The target was a DUF5678 domain-containing protein from Sphingomonas.

Target sequence: MDALQEEIDRNFDSFQRVVHQFLPARKGQWALLRHGDVTSFYPTAGEAEGAGMDAYKDDIFSIQEVTEEVVDLGFFSHVVA

Starting antibody Fv (heavy chain H: and light chain L:, each numbered sequentially): VH: QVQLQESGPGLVKPSETLSLTCTVSGFSIKKFHLHWVRQAPGKGLEWLGVIYPNGNTNYNTPFTSRLTISVDTSKNQFSLKLSSVTAADTAVYYCARSLATFFDHWGQGTLVTVSS VL: EIVLTQSPDFQSVTPKEKVTITCRASQSVGTILHWYQQKPDQSPKLLIKHSKHLNSGIPSRFSGSGSGTDFTLTINSLEAEDAATYYCQQDHDGRVTFGQGTKLEIK

A model of the two together, with the target as the first chain:
């Protein structure tokens, strides 16, 4: 697994635990995430990505939309449904 | 090792449906934006569409009535279906991933020829 | 639709010279403009992201600049291996477009 995928997995897990703190005020905004921490928020995915490129020269970061929407593994969703 | 690989028939008859699969390894398709891009022989790059982690899609305007992009997370694959093809759909088809706006990894590309 | 227009369409260049390729957007894309290199029978390769950020593994002779509507890719001291077609790409509004391409040949 490459370093970017590991960063994305870490950030996803961390963000899921705290995302409710940003709802509803930041719904639809894009969080910039580095090493498990939310650092900042932006109106669009492209702006968040650009900010990450400016801040982190190793290109190791991720972005996530602030939303209540659950992203399922289709495999597990079908078991429930 | 991040890899994407296109597969499917290289020859499709006019009016039929073009169907391709992209098999990925080294990353989870649920964490990236997944795109199809094509290139007609001797021509430039043409974006076809994207599927997002939440399953939503966004298709390039000329293709909205003919294009379906879907994902099979259990096989770590996503696919392209383009209906009612003509000779104008002859191209090399690429799958690619993005975090948000740029394509950091591309498949090798597969030539699809539309001919009777 | 945001149209990207590259200039020139084609250029024949001597090794070690400086090459400048431009990309003009029909409306502002901020800094969401990326550059790719494509050699014959190969997939595109990401060079520059977000106008100026060099992708990992890309030689430092490549650089990019610009914002809004006018963008430039520069190759300082061209190498023979840089003979290829170059594309700019935007995704400002979630609908991706590419420039028509610029083909570089080595004299």
């Amino acid at each position: 697994m490459d370093a970017l995928q590991e960063e994305i997995d870490r950030n996803f897990d961390s963000f899921q635990r705290v995302v409710h703190q940003f709802l509803p005020a930041r719904k639809g905004q894009w969080a910039l995430l580095r090493h498990g921490d939310v650092t900042s928020f932006y109106p669009t995915a492209g702006e968040a990505e650009g900010a990450g490129m400016d801040a982190y020269k190793d290109d190791i970061f991720s972005i996530q939309e602030v939303t209540e929407e659950v992203v399922d593994l289709g495999f597990f969703s079908h078991v429930v449904a | 090792q991040v890899q994407l690989q296109e597969s499917g028939p290289g020859l499709v008859k006019p009016s039929e449906t073009l169907s391709l699969t992209c098999t990925v390894s080294g990353f989870s398709i649920k964490k990236f934006h997944l795109h199809w891009v094509r290139q007609a022989p001797g021509k430039g790059l043409e974006w076809l569409g994207v599927i997002y982690p939440n399953g939503n899609t966004n298709y390039n305007t000329p293709f909205t009535s003919r294009l379906t992009i879907s994902v099979d997370t259990s096989k770590n694959q996503f696919s392209l279906k383009l209906s009612s093809v003509t000779a104008a759909d002859t191209a090399v088809y690429y799958c690619a991933r993005s975090l948000a706006t740029f394509f950091d990894h591309w498949g090798q590309g597969t030539l699809v020829t539309v001919s009777s | 639709e945001i149209v990207l227009t590259q200039s020139p369409d084609f250029q024949s260049v001597t090794p070690k010279e400086k090459v400048t390729i431009t990309c003009r957007a029909s409306q502002s894309v901020g800094t969401i403009l990326h550059w790719y290199q494509q050699k014959p029978d190969q997939s595109p390769k990401l060079l520059i992201k977000h106008s100026k950020h060099l992708n990992s593994g890309i030689p430092s002779r490549f650089s990019g600049s610009g914002s809004g509507t006018d963008f430039t890719l520069t190759i300082n001291s061209l190498e023979a291996e840089d003979a290829a077609t170059y594309y700019c790409q935007q995704d400002h509004d979630g609908r991706v477009t590419f420039g028509q391409g610029t083909k570089l040949e080595i004299k």

All structures described here were modeled, and the binding outcomes were predicted from those models rather than measured.

## Mutant 1

With H:F102N, binding to the target was likely to be poorer. In the starting design, which served as the parent, H:Phe102 of CDR-H3 lay against target Glu49 and Met53. The mutant could not be placed reliably on the target, but a small, polar asparagine was probably a poor substitute for the broad face of an aromatic ring. The edit was dropped.

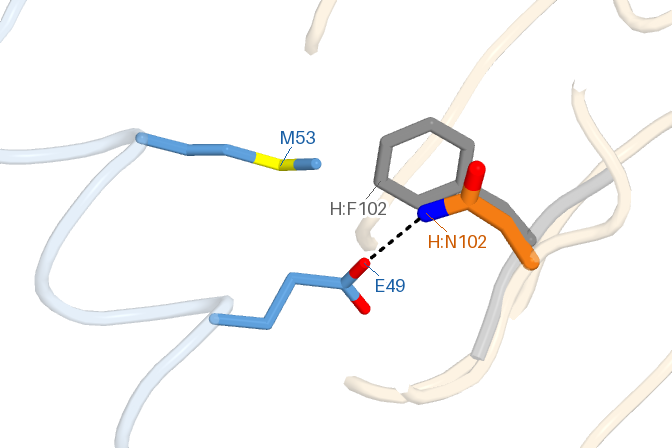
H:F102N beside target Glu49 and Met53, with the old side chain in gray, the new one in orange and target residues in blue. Dashes in these pictures mark polar contacts in a single prediction; the text follows the consensus of the predictions, so the two can differ.

## Mutant 2

Given H:A100Y + L:H53I, the binder was expected to bind worse. H:Ala100 had touched target Glu49 and hydrogen-bonded to it through the backbone, while L:His53 had rested on target Met53 and Asp54, hydrogen-bonding to the latter. The mutant's position was uncertain. Tyrosine may have been too bulky, and an isoleucine side chain cannot form hydrogen bonds, so either edit could have been responsible. Neither was kept.

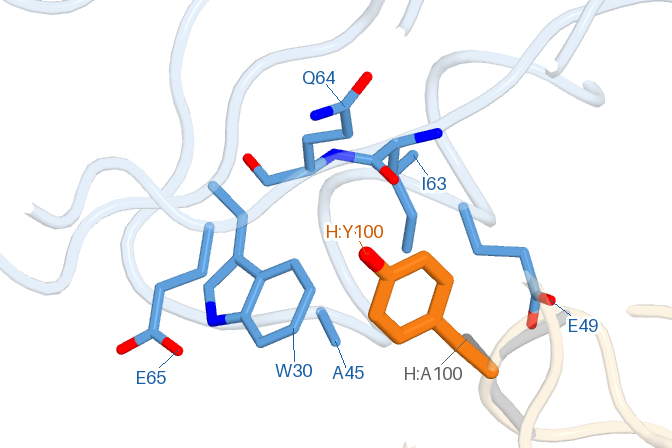
H:A100Y laid onto the parent's pose, with target Trp30, Ala45, Glu49 and Ile63.

## Mutant 3

The predicted change in binding for L:K49R + L:H50N was a large decrease. The framework residue L:Lys49 had formed a salt bridge with target Asp59 and leaned on Met53. L:His50 had covered target Glu49, Gly50 and Met53, with a hydrogen bond to Glu49. No dependable model of the new contacts emerged. Arginine retained the charge but altered its geometry, and asparagine lacked the ring, so both may have disturbed this patch. The parent stayed.

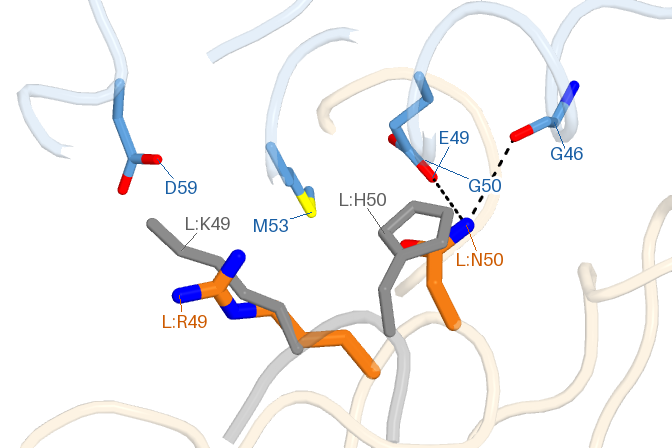
L:K49R + L:H50N with target Gly46, Glu49, Gly50, Met53 and Asp59.

## Mutant 4

With H:K30I + L:V29I, binding was likely to be better. H:Lys30 had only grazed target Val71, Asp72 and Leu73, and H:Ile30 merely brushed Phe12. L:29 made no lasting target contact before or after. The binder shifted on the target, but these contacts did not explain the gain or show which edit mattered. This mutant became the parent.

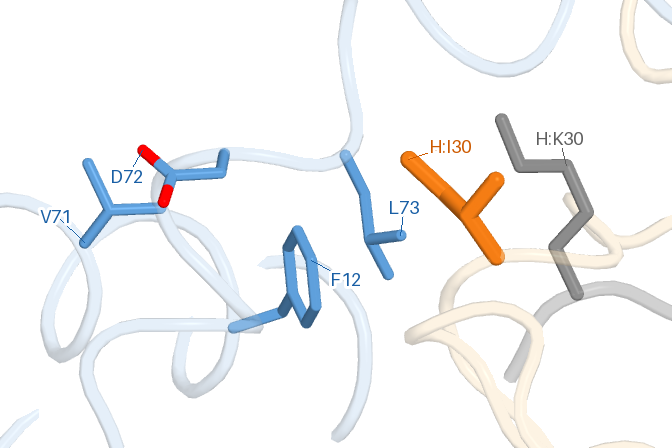
H:K30I with target Phe12, Val71, Asp72 and Leu73.

## Mutant 5

Given H:F102Y, the binder was expected to bind about as well as the parent. Tyrosine sat against target Glu49 and Met53 as phenylalanine had, suggesting that the ring did the work and the hydroxyl added little. H:Phe102 was retained.

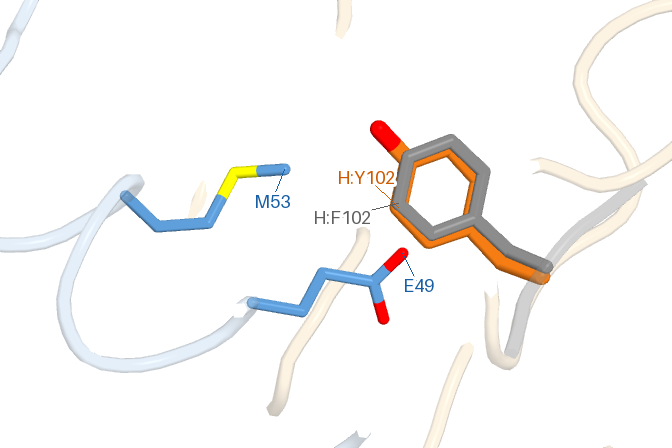
H:F102Y with target Glu49 and Met53.

## Mutant 6

For H:K31Y + L:H53T, the prediction was a decrease in binding. H:Lys31 had made a salt bridge to target Asp9 and touched Phe12. Tyrosine instead lay along Gln5, Ile8 and Asp9, with a hydrogen bond to Asp9. L:Thr53 still met target Met53 but lost the histidine's hydrogen bond to Asp54.

As the binder moved, H:Ser28 gained a backbone hydrogen bond to target Gln5, H:Phe32 reached Leu4 and H:Pro53 reached Val79. These additions apparently did not offset the losses at the two aspartates, and both edits were discarded.

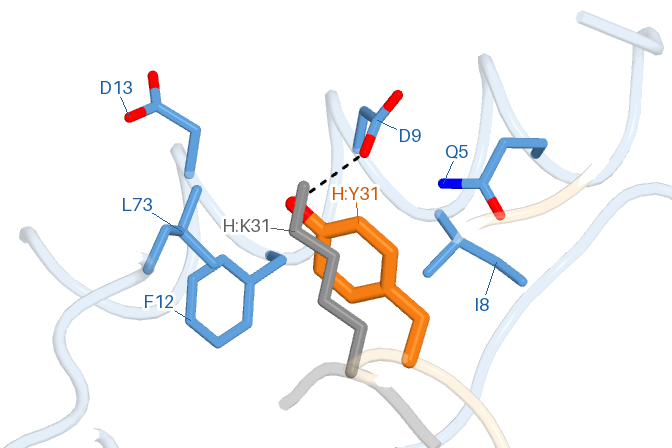
H:K31Y with target Gln5, Ile8, Asp9 and Phe12.

## Mutant 7

With L:H50L, binding was likely to be much poorer. Modeling gave no trustworthy placement. Leucine offered bulk but could not reproduce the histidine's hydrogen bond to target Glu49, and its branched shape may have fitted less well over Gly50 and Met53. This single edit pointed to L:His50 as a key residue, and the parent kept it.

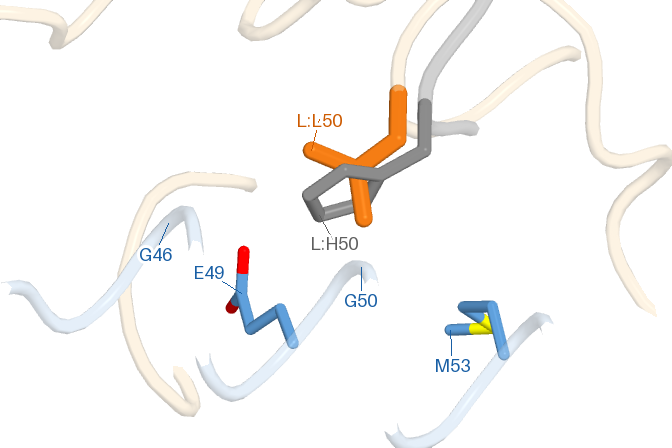
L:H50L with target Gly46, Glu49, Gly50 and Met53.

## Mutant 8

Given H:N54D + H:T101D, the binder was expected to bind far worse. H:Asn54 had touched and hydrogen-bonded to target Glu69, and H:Thr101 had held target Glu49 through both backbone and side chain. The new contacts were unresolved, but each edit put a negative charge where a glutamate had been the partner, making repulsion a plausible cause. Both were dropped.

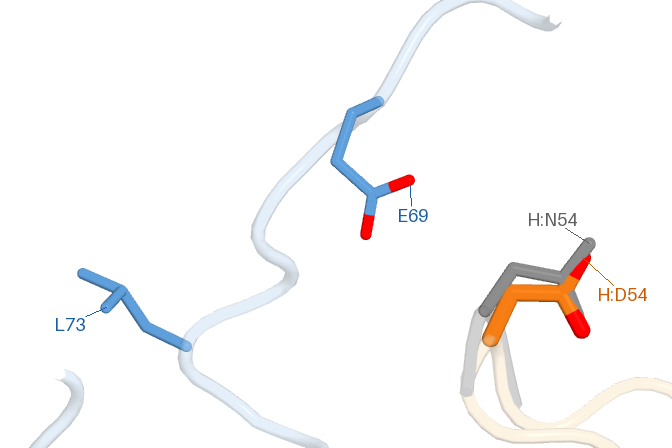
H:N54D with target Glu69 and Leu73.

## Mutant 9

The computed effect of H:K31R was an increase in binding. Arginine preserved the salt bridge to target Asp9 and the contact with Phe12, and also lay against Gln5 and Ile8. Its longer reach and flat guanidinium group probably let it cover more of that helix without giving up the charge.

The binder repositioned, adding a backbone hydrogen bond from H:Ser28 to target Gln5, packing between H:Phe32 and Leu4, and a salt bridge from H:Arg97 to Asp2. The edit was carried forward.

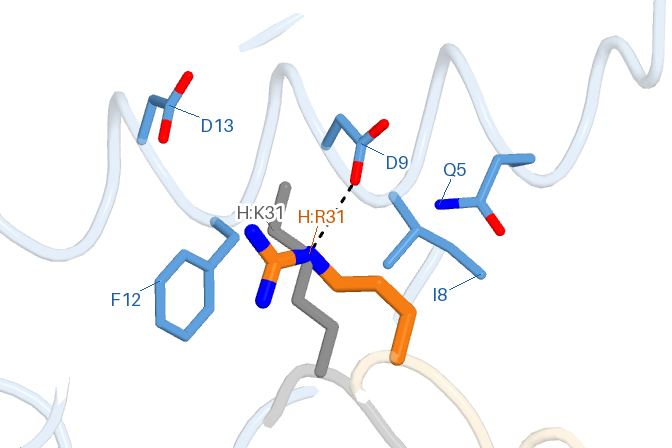
H:K31R with target Gln5, Ile8, Asp9, Phe12 and Asp13.

## Mutant 10

With H:F27H, binding was likely to be comparable. H:Phe27 had scarcely reached target Gln5, whereas histidine, in a shifted complex, lay against it and formed a hydrogen bond. That bond may simply have replaced one to water. The parent was unchanged.

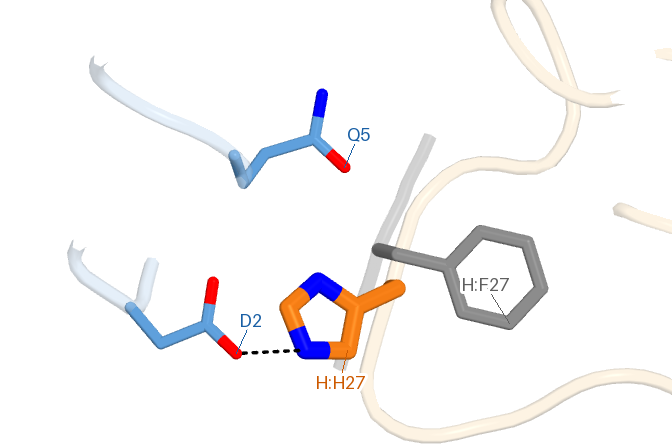
H:F27H with target Asp2 and Gln5.

## Mutant 11

Given H:P53S + H:F102K, the binder was expected to bind much worse. H:Pro53 had no stable target contact, while serine hydrogen-bonded to the backbone of target Phe75. H:Lys102 still touched target Met53 and traded the ring's packing on Glu49 for a salt bridge.

However, H:Ala100 lost its backbone hydrogen bond to Glu49, and H:Arg97 its bridge to Asp2. A charge pair may have been no replacement for the ring, although removing proline could also have loosened CDR-H2. Neither edit was kept.

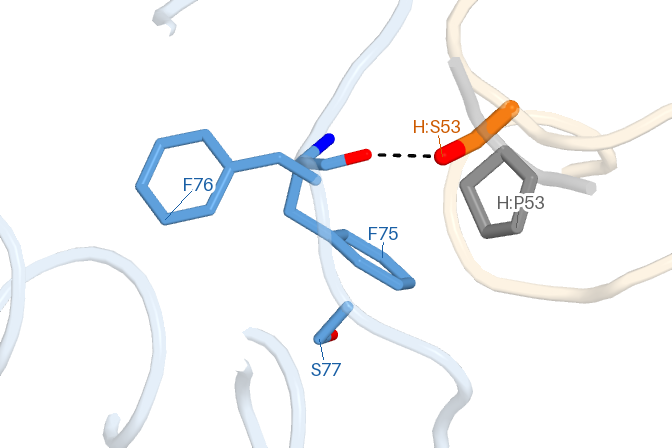
H:P53S with target Phe75, Phe76 and Ser77.

## Mutant 12

For H:S28G + H:P53E, essentially no change in binding was predicted. Glycine maintained the serine's hydrogen bond to target Gln5, which needed only the backbone. H:Glu53 just skimmed target Leu73, and the bridge from H:Arg97 to Asp2 disappeared with no evident net cost. The parent stayed.

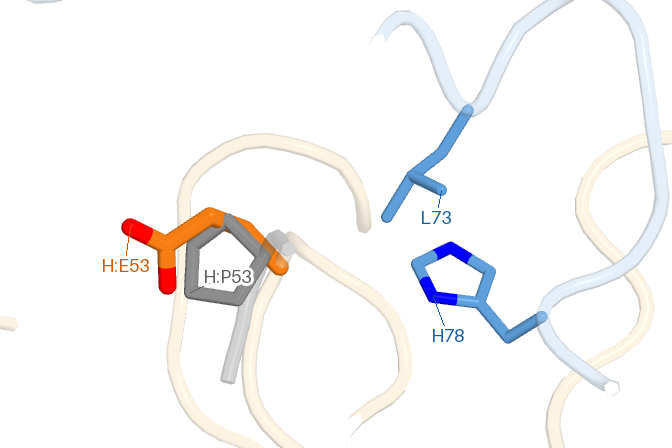
H:P53E with target Leu73 and His78.

## Mutant 13

With H:H33W + L:I32D, binding was likely to be better. H:His33 had made no consistent contact, but the larger tryptophan reached target Trp30. L:Asp32 sat on target Gly46 as isoleucine had. L:His50 also gained contact with Gly46, while H:Arg97 lost its bridge to Asp2. The new aromatic packing was a plausible source of the gain, though neither edit was tested alone. Both passed into the parent.

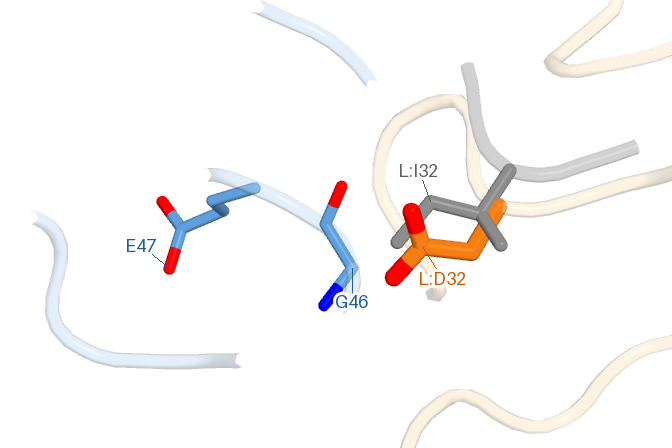
L:I32D with target Gly46 and Glu47.

## Mutant 14

The modeled effect of H:F27G + H:R31I was a decrease in binding. H:27 remained marginal to target Gln5. H:Ile31 retained contact with target Ile8 and Phe12 but gave up the Asp9 salt bridge, and H:Ser28 lost its backbone bond to Gln5.

New contacts formed from H:Trp33 to target Ala45 and from H:Pro53 to Val71, along with a hydrogen bond from H:Asn54 to Glu69. The missing charge, a more flexible CDR-H1 or both may have outweighed them. The edits were dropped.

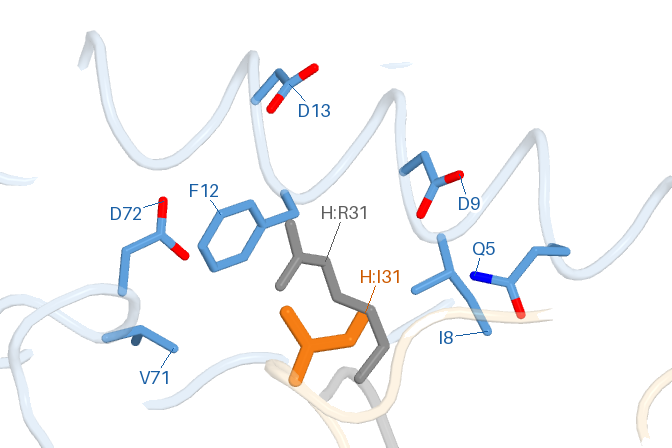
H:R31I with target Gln5, Ile8, Asp9 and Phe12.

## Mutant 15

Given H:I30V + L:D32H, the binder was expected to bind worse. Both positions kept their target partners, Leu73 and Gly46 respectively, so the direct contacts did not explain the decline. Elsewhere, H:Trp33 gained packing on target Ala45 and H:Thr101 on Glu49, while H:Leu99 left Ile8 and H:Ala100 left Ile63. Those hydrophobic losses in CDR-H3 may have mattered more. The parent was retained.

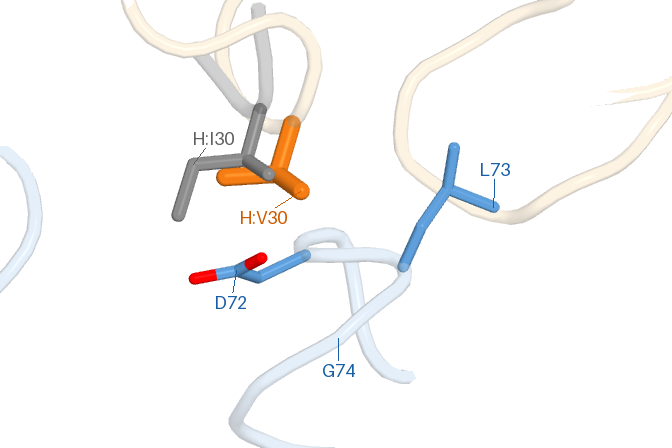
H:I30V with target Asp72, Leu73 and Gly74.

## What the predictions favored

Mutant 13 was the best design, carrying H:K30I + H:K31R + H:H33W + L:V29I + L:I32D. It was predicted to bind far better than the starting Fv, and its interface was modeled with moderate confidence.

Final sequence: VH: QVQLQESGPGLVKPSETLSLTCTVSGFSIIRFWLHWVRQAPGKGLEWLGVIYPNGNTNYNTPFTSRLTISVDTSKNQFSLKLSSVTAADTAVYYCARSLATFFDHWGQGTLVTVSS VL: EIVLTQSPDFQSVTPKEKVTITCRASQSIGTDLHWYQQKPDQSPKLLIKHSKHLNSGIPSRFSGSGSGTDFTLTINSLEAEDAATYYCQQDHDGRVTFGQGTKLEIK

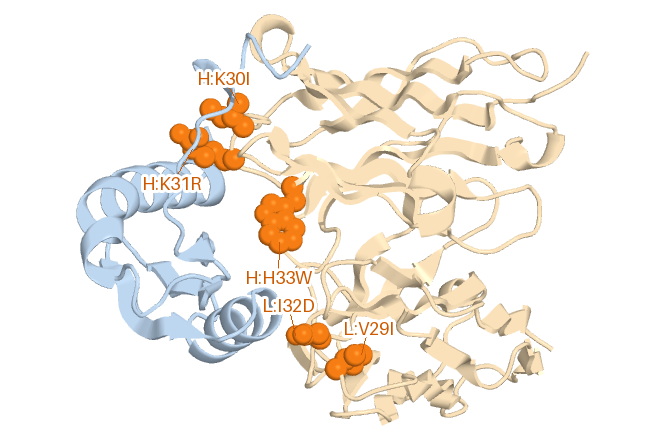
The final complex, with the target in pale blue, the binder in pale orange and side chains that differ from the start as orange spheres.

The predictions favored a binder that gripped target Glu49 and Met53 with an aromatic ring at H:102, histidine at L:50 and hydrogen bonds from H:Ala100 and H:Thr101. L:Lys49 and L:His53 flanked this patch, pairing with target Asp59 and Asp54. On the target's N-terminal helix, a long, positive side chain at H:31 was preferred, ideally arginine, with H:Phe32 and H:Leu99 against Ile8. Tryptophan at H:33, isoleucine at H:30 and L:29, and aspartate at L:32 were also favored, though only as parts of paired edits.

The clearest things to avoid were leucine at L:50 and asparagine at H:102. Paired edits also argued against acidic residues facing target Glu49 or Glu69, bulk at H:100, lysine at H:102 and loss of the salt bridge to Asp9.